The target is a DUF6883 domain-containing protein from an unclassified Nostoc.

Target sequence, possibly a single domain of the protein: MSQPRTSRRKAQSSCIQIFLDLDLNNAEELQTILLQAVAIYDAIPGKSNPYGQKYIIDFPVTRADKQAIIQSVWIVRNDENFPRLVTCYVL

Starting binder, a nanobody: QVKLEESGGGLVQAGGSLRLSCAASGRTDSILTMGWFRQTPGKERELVAAIIWSIGSTHYADSVKGRFTISRDNAKSTVYLQMNSLKPEDTAVYYCAARVGLEGWDYWGPGTQVTVSS

Predicted starting complex, target first:
């Protein structure tokens, strides 16, 4: 009858879509792109929670003839001094 | 709450090398990213190099890749910019900057002049 729909497939498809849209070969390439975005772009502050401050960085990526706009969500935990990736999507 | 002081600027011939230092003091445990900007008269400051403090990931402007290296000394709360193969177009005031969040650059040093003669 009806099939269950979960947000898990949507999130996994978004990660796979980044690899497809940018023709990435491995996770290290994506990590490099995301960390460079942290260094370059100014984030928009997201919700603060008892554990930390969230940040949103939307940024364009161009690789050869491929391009995408990526939304990345980061958290800086209250007792840490580095950003942790929460999630990322192709917009 | 974070104070930044640059040193190491000066006059150098084209093709030469110079090393800038930036000492951070105060609440340095809050620093996420440090970087170097440069500015020539009449132009906006441009990001030259940045380092994510805790993990050491680096970024460089295209105009300096392969010539400049940013590095850190966590024990001294100090960041360096090694500038090799300098060109006259590298002439600028160089500013150290620090971020304690990701929204923008929160703290700035007073700047140090780098002049590259032809």
């Amino acid at each position: 009858m009806s099939q269950p729909r979960t947000s898990r497939r949507k999130a996994q498809s978004s990660c796979i879509q980044i690899f497809l849209d940018l023709d990435l070969n491995n996770a290290e390439e994506l990590q490099t792109i995301l960390l460079q975005a942290v260094a370059i772009y100014d984030a928009i502050p997201g919700k603060s929670n008892p554990y930390g401050q969230k940040y949103i960085i939307d940024f364009p990526v161009t690789r050869a003839d491929k391009q995408a706009i990526i939304q990345s969500v980061w958290i800086v935990r209250n007792d840490e001094n580095f950003p942790r990736l929460v999630t990322c999507y192709v917009l | 709450q974070v104070k930044l002081e640059e040193s190491g600027g000066g006059l150098v011939q084209a093709g030469g090398s110079l090393r800038l230092s930036c000492a951070a003091s105060g609440r340095t445990d809050s620093i996420l990213t440090m970087g170097w900007f440069r500015q020539t008269p009449g132009k906006e400051r441009e990001l030259v190099a940045a380092i994510i403090w805790s993990i050491g990931s680096t970024h460089y402007a295209d105009s300096v890749k392969g010539r400049f290296t940013i590095s850190r000394d966590n024990a001294k709360s100090t960041v360096y910019l090694q500038m090799n193969s300098l060109k006259p177009e590298d002439t600028a005031v160089y500013y150290c900057a620090a971020r304690v969040g990701l929204e923008g650059w929160d703290y700035w040093g007073p700047g140090t002049q780098v002049t590259v003669s032809s």

Every structure described here, and every gain, loss or lack of change in binding, is computed rather than measured.

## Round 1: p.Leu102Phe

The p.Leu102Phe substitution in CDR3 reduces predicted affinity for the target. Binder Leu102 lies against target Tyr55 and forms a main-chain hydrogen bond with target Ala43. With phenylalanine, no reliable binding arrangement emerges, perhaps because a rigid ring fits poorly in the space leucine occupies. The starting design remains the reference, the best design so far, on which the next mutation is made.

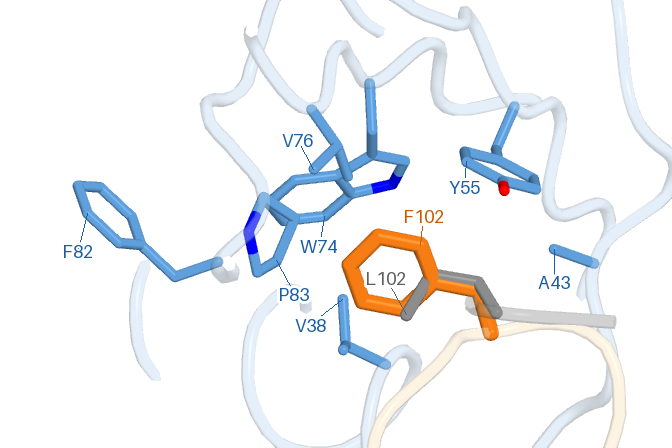
The p.Leu102Phe site, with the old side chain in gray, the new one in orange, and target residues including Val38, Ala43 and Tyr55 in blue. Here and below, any dashes link polar atoms that lie close in one sampled model; a bond that most other predictions lack is treated as absent in the text.

## Round 2: p.Ile52Leu

Applied to this binder, p.Ile52Leu in CDR2 is predicted to be beneficial for binding. Both isomers touch the hydrophobic helix residues Leu35 and Val38 of the target. The gains appear elsewhere: binder Ser54 hydrogen-bonds to target Asn81, while binder Ile55 and Leu102 reach target Phe82 and Val38, respectively. Moving the side-chain branch away from the backbone may let the loops settle more closely. This variant becomes the reference.

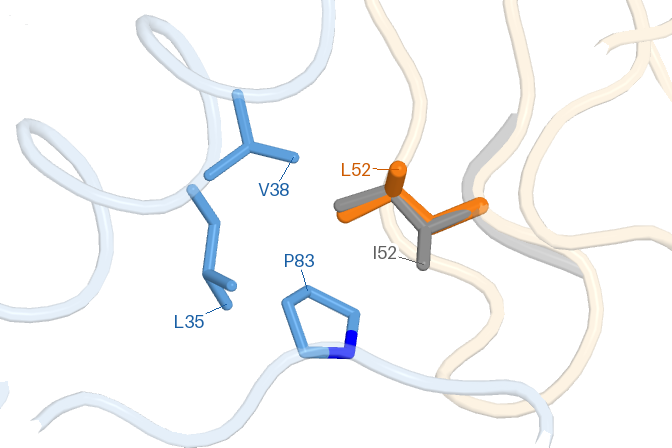
The p.Ile52Leu site with target Leu35, Val38 and Pro83.

## Round 3: p.Ser54Leu

Against the target, the p.Ser54Leu variant is predicted to perform far worse than the reference. Binder Ser54, in CDR2, hydrogen-bonds to target Asn81 and rests against target Phe82, whereas the variant cannot be placed with any certainty. Leucine removes the hydroxyl and adds bulk, and either change could be responsible.

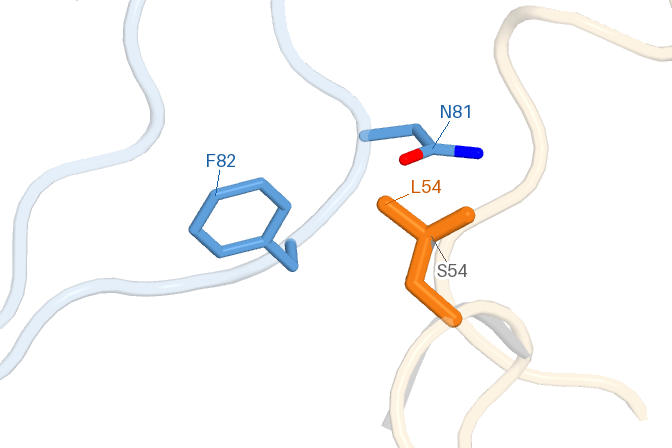
The p.Ser54Leu variant laid onto the reference pose, beside target Asn81 and Phe82.

## Round 4: p.Glu103Phe

In the modelled complex, the p.Glu103Phe variant binds less favorably than the reference. Binder Glu103, in CDR3, contacts the target strand residues Pro45 and Tyr55. Phenylalanine leaves them for target Asp42, which also gains a hydrogen bond from the backbone of binder Gly104. A nonpolar ring beside a carboxylate is probably a poor exchange for the original packing.

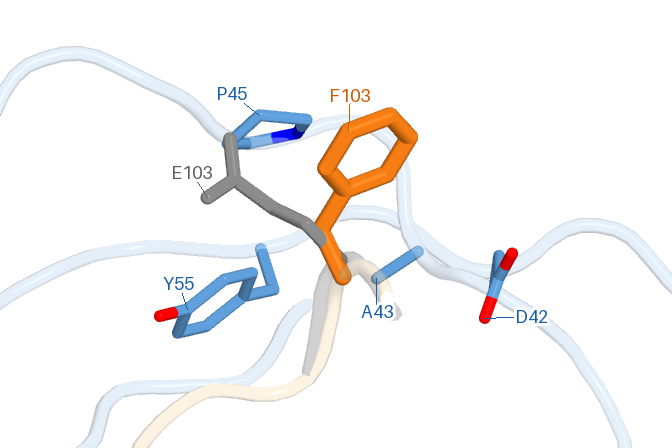
The p.Glu103Phe site with target Asp42, Ala43, Pro45 and Tyr55.

## Round 5: p.Asp29Leu

With p.Asp29Leu in CDR1, the binder is expected to perform much like the reference. Binder Asp29 only grazes target Asn81, and Leu29 hydrogen-bonds to it through the backbone. An added hydrogen bond need not help, since it may merely replace one made with water. Asp29 is retained.

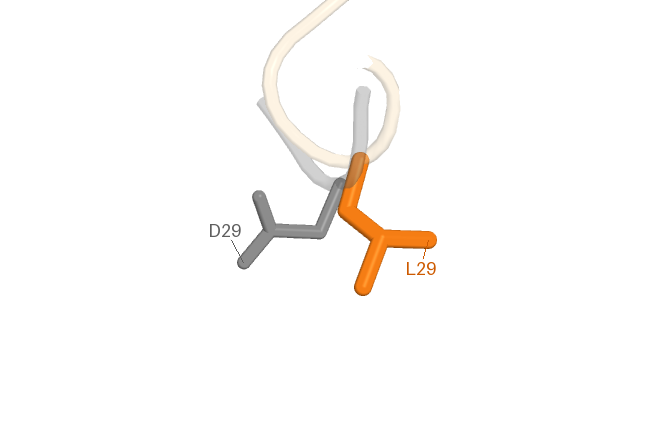
The p.Asp29Leu site, with no target residue near enough to draw.

## Round 6: p.Leu52Thr

The p.Leu52Thr substitution sharply reduces predicted affinity. Binder Leu52 covers target Leu35 and Val38, but threonine yields no dependable model of the complex. Being shorter and partly polar, it is probably ill suited to this greasy face of the helix.

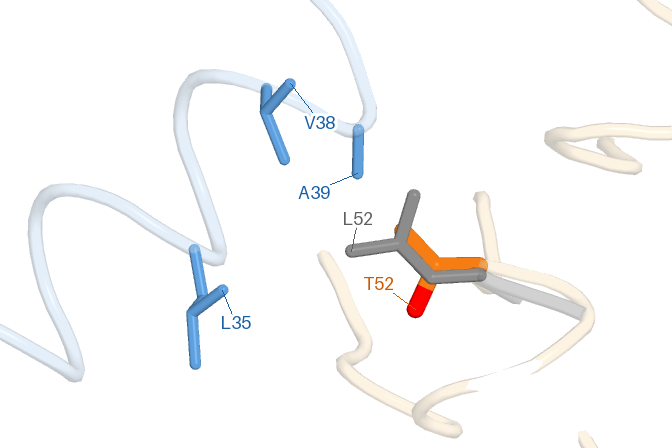
The p.Leu52Thr site with target Leu35, Val38 and Ala39.

## Round 7: p.Leu102Trp

In this binder, p.Leu102Trp is predicted to be highly detrimental to binding. Tryptophan touches target Ala43, Tyr55, Val76 and Pro83, but lacks leucine's main-chain bond to Ala43 and its contact with target Val38. The binder shifts: its Thr33 and Arg99 hydrogen-bond to the backbone of target Ala39, while its Leu32 loses target Val76, Asn81 and Phe82. The large ring seems to make room for itself at the expense of CDR1.

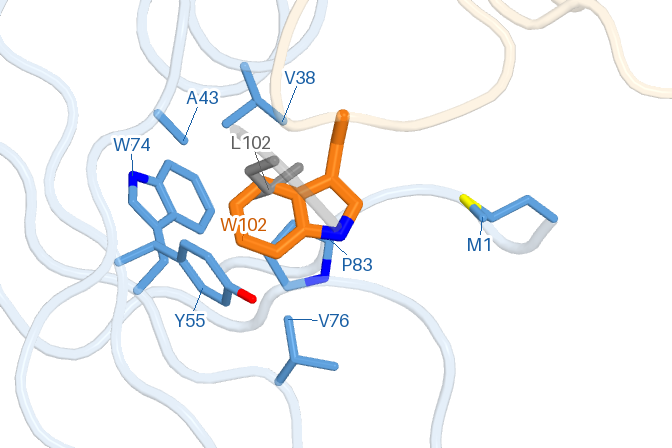
The p.Leu102Trp site with target residues including Ala43, Tyr55, Val76 and Pro83.

## Round 8: p.Gly101His

The p.Gly101His variant is computed to perform better against the target than the reference. At this CDR3 position, glycine and histidine alike only brush target Tyr55, so the contacts do not explain the gain. One possibility is that replacing a flexible glycine steadies the loop that carries binder Leu102. The reference now contains Leu52 and His101.

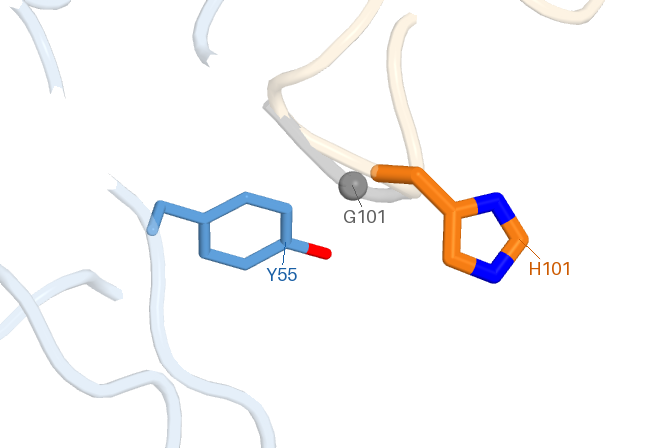
The p.Gly101His site with target Tyr55.

## Round 9: p.Leu102Ile

In simulations of the complex, the p.Leu102Ile variant binds far less favorably than the reference. Binder Leu102 contacts target Val38 and Tyr55 and bonds to the backbone of target Ala43, whereas isoleucine leaves the binding geometry unresolved. The isomers match in size and are similarly hydrophobic, so shape is the likely cause. Together with the aromatic replacements, this suggests a site closely fitted to leucine.

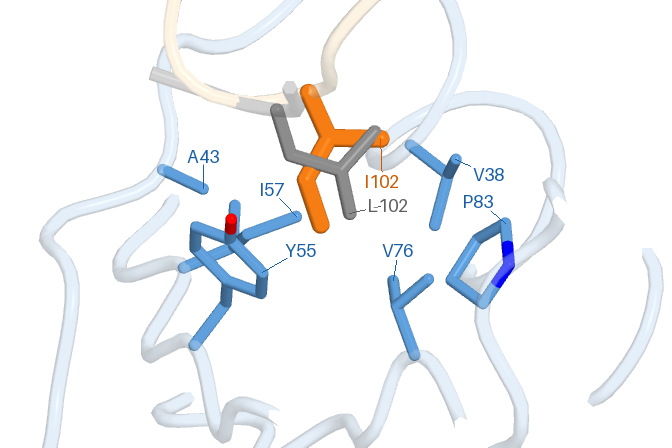
The p.Leu102Ile site with target residues including Val38, Ala43, Tyr55 and Ile57.

## Round 10: p.Ile31Tyr

With p.Ile31Tyr in CDR1, the binder is predicted to underperform the reference. The old and new residues both make only marginal contact with target Asn81. The ring finds no new partner, and the contacts offer no reason for the decline.

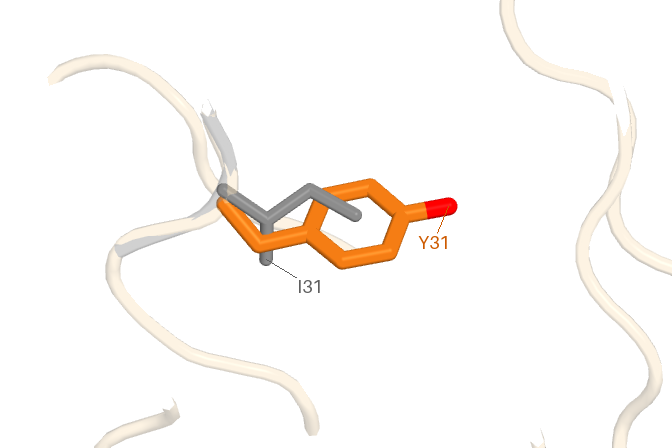
The p.Ile31Tyr site, with no target residue within drawing range.

## Round 11: p.Ile31His

The p.Ile31His substitution greatly lowers computed affinity. Although binder Ile31 hardly reaches target Asn81, the histidine variant has no well-defined position on the target. So faint a contact cannot readily explain the loss, and isoleucine may instead support the shape of the binder's own loop.

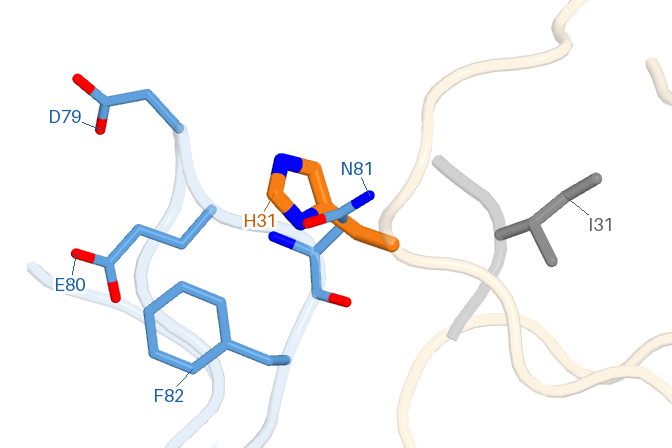
The p.Ile31His variant laid onto the reference pose, near target Asp79, Glu80, Asn81 and Phe82.

## Round 12: p.Leu52Phe

Applied to the reference, p.Leu52Phe is predicted to be about neutral for binding. Phenylalanine keeps leucine's contacts with target Leu35, Val38 and Ala39 and extends to target Pro83. Binder Ile31 also gains a backbone hydrogen bond to target Asn81, and binder His59 meets target Ala39. The site appears to accept a larger hydrophobic group without rewarding it, and Leu52 stays.

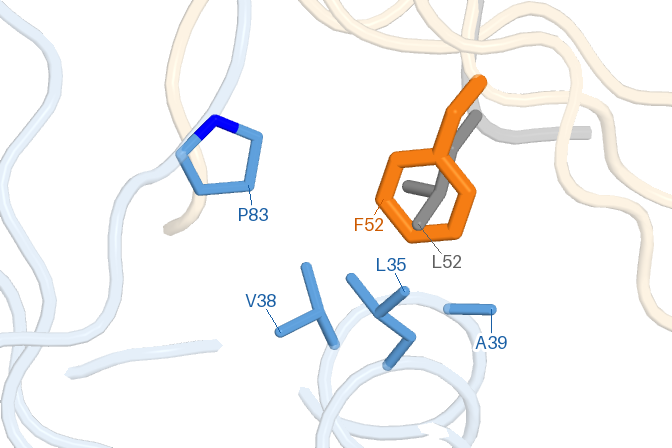
The p.Leu52Phe site with target Leu35, Val38, Ala39 and Pro83.

## Round 13: p.Ile31Leu

The p.Ile31Leu variant is expected to perform on par with the reference. Leucine, like isoleucine, just skims target Asn81, and a salt bridge between binder Arg99 and target Asp42 disappears at no evident cost. Set beside tyrosine and histidine, leucine suggests that this position prefers an aliphatic side chain. Ile31 is kept.

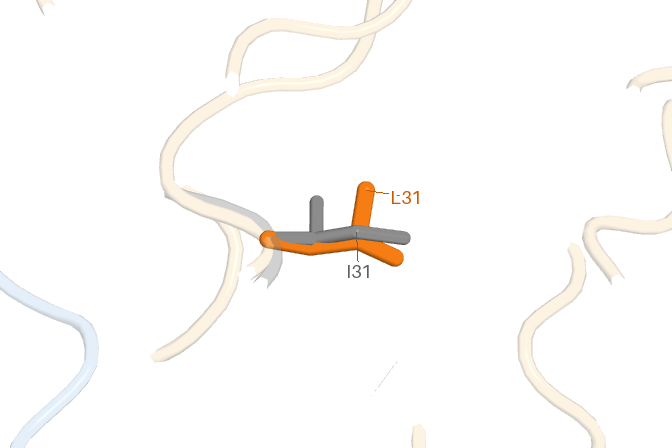
The p.Ile31Leu site, with no target residue close enough to show.

## Round 14: p.Leu52Ser

Modelled with the target, the p.Leu52Ser variant binds much less favorably than the reference. Where leucine sits against target Leu35, Val38 and Ala39, serine gives no convincing complex. As with threonine, a small polar side chain probably supplies too little nonpolar surface.

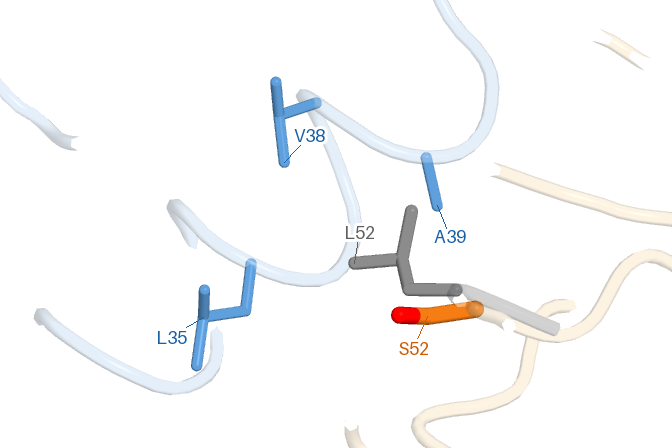
The p.Leu52Ser site with target Leu35, Val38 and Ala39.

## Round 15: p.Ser57Tyr

With p.Ser57Tyr in CDR2, the binder is predicted to outperform the reference. Serine touches only target Leu35, while tyrosine spans both Leu35 and Gln36. Binder His59 now also meets target Gln36, the binder's framework Leu47 reaches target Ile40, and the backbone of binder Ile31 bonds to target Asn81. Broader coverage of the helix apparently outweighs the losses, as binder Leu52 leaves target Leu35 and binder Arg99 gives up its salt bridge to target Asp42. Tyr57 joins Leu52 and His101 in the reference.

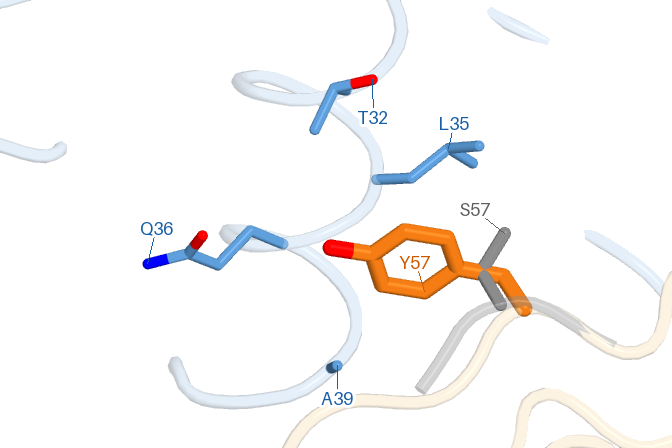
The p.Ser57Tyr site with target Thr32, Leu35, Gln36 and Ala39.

## Round 16: p.Tyr57Gly

The p.Tyr57Gly substitution reduces modelled affinity. Glycine makes no lasting contact in place of tyrosine's with target Leu35 and Gln36, and binder His59 also loses target Gln36. Binder Leu52 regains target Leu35, the salt bridge to target Asp42 returns, and binder Ser54 bonds to the backbone of target Asn81. These gains do not compensate, which supports a direct contribution from the ring.

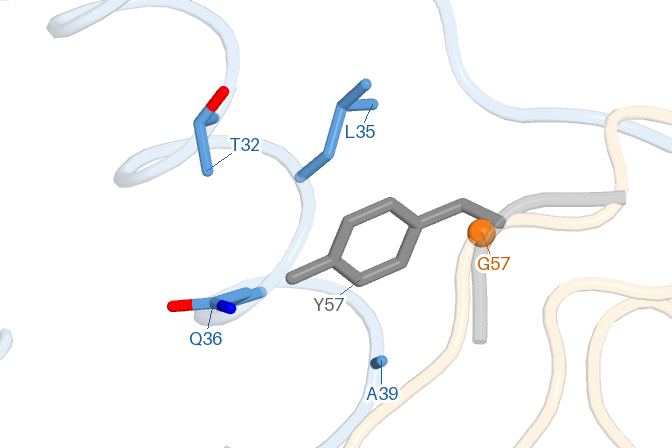
The p.Tyr57Gly site with target Thr32, Leu35, Gln36 and Ala39.

## Round 17: p.Leu52Val

For this binder, p.Leu52Val is predicted to be strongly detrimental. Leucine rests on target Val38, whereas valine scarcely reaches Val38 or Ala39. Binder Ile31 and Ser54 lose their hydrogen bonds to target Asn81, although binder Arg99 recovers its salt bridge. Valine is nonpolar, so hydrophobicity seems insufficient here without enough length.

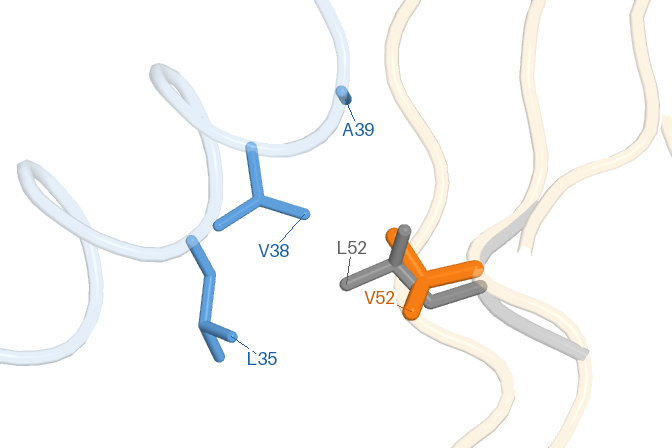
The p.Leu52Val site with target Leu35, Val38 and Ala39.

## Round 18: p.Leu32Lys

Against the target, the p.Leu32Lys variant is computed to fare far worse than the reference. At this CDR1 position, lysine touches target Val76 and Asn81 just as leucine does. Binder Leu47 loses target Ile40, and binder Arg99 pairs again with target Asp42. The likely penalty is the removal of water from a charged group beside a nonpolar valine, a reminder that the same neighbors can suit one side chain and not another.

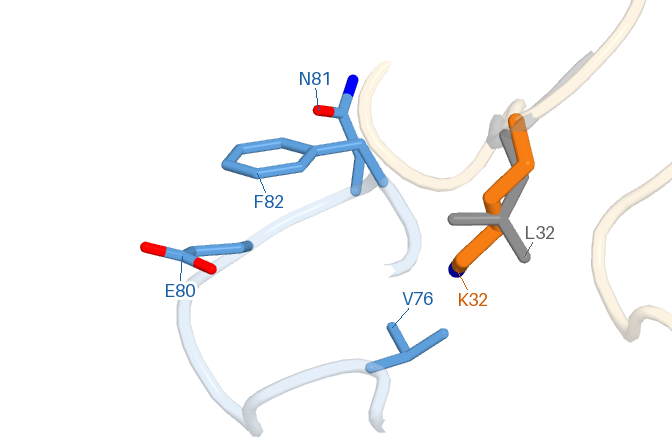
The p.Leu32Lys site with target Val76, Glu80, Asn81 and Phe82.

## Round 19: p.Glu103Asp

In the computed complex, the p.Glu103Asp variant binds about as favorably as the reference. Aspartate keeps the charge and the contact with target Pro45, and adds target Tyr55. Meanwhile, binder Leu47 leaves target Ile40, and binder Arg99 loses its hydrogen bond to the backbone of target Tyr41. The changes may roughly cancel, and Glu103 is retained.

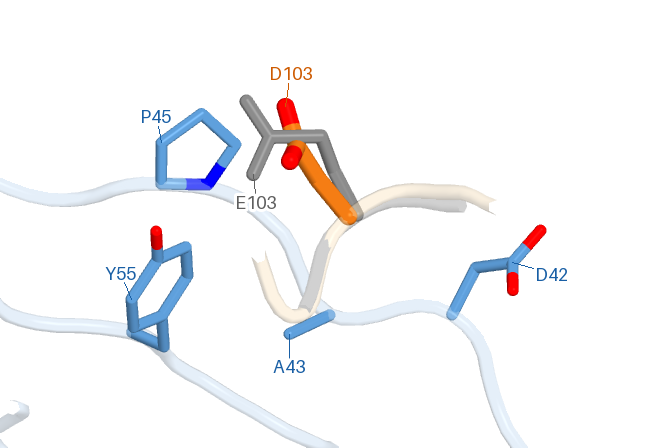
The p.Glu103Asp site with target Asp42, Ala43, Pro45 and Tyr55.

## The resulting design and its interface

The best design overall carries p.Ile52Leu, p.Ser57Tyr and p.Gly101His. It is predicted to bind far better than the starting nanobody, through a confidently modelled interface.

Final sequence: QVKLEESGGGLVQAGGSLRLSCAASGRTDSILTMGWFRQTPGKERELVAAILWSIGYTHYADSVKGRFTISRDNAKSTVYLQMNSLKPEDTAVYYCAARVHLEGWDYWGPGTQVTVSS

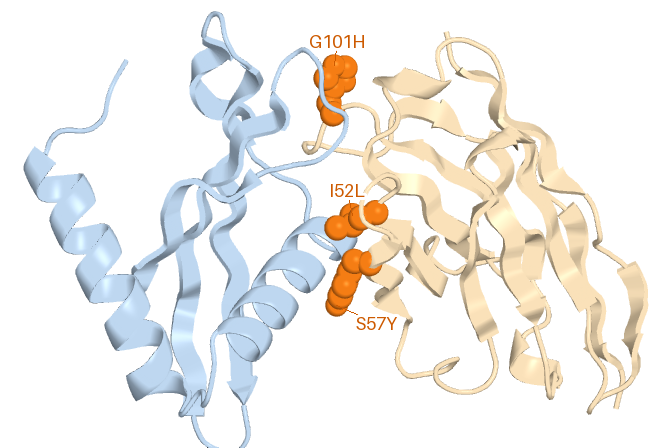
The whole final complex, with the target in pale blue, the binder in pale orange, and the side chains changed by p.Ile52Leu, p.Ser57Tyr and p.Gly101His as orange spheres.

The predictions favor a binder that covers the target helix from Leu35 to Ile40. Binder position 52 needs a hydrophobic side chain with enough reach: leucine or phenylalanine serves best, isoleucine less well, and valine, threonine and serine very poorly. At binder position 57, tyrosine is preferred to serine or glycine, with His59 and Leu47 extending the same contact surface.

In CDR3, the predictions favor Leu102, which pairs its backbone with target Ala43 and lies against target Tyr55. Beside it, histidine is preferred to glycine at position 101, and either acidic residue suits position 103. Binder Arg99 bonds to the target backbone at Val38 and Tyr41, but its salt bridge to target Asp42 does not track with better predicted binding.

Near target Val76, Asn81 and Phe82, the favored binder has a small polar Ser54, a nonpolar Leu32 and an aliphatic residue at position 31. The changes to avoid, according to the predictions, are shrinking position 52, replacing Leu102 with a ring or with isoleucine, placing leucine at 54 or lysine at 32, and introducing aromatic side chains at 31 or 103.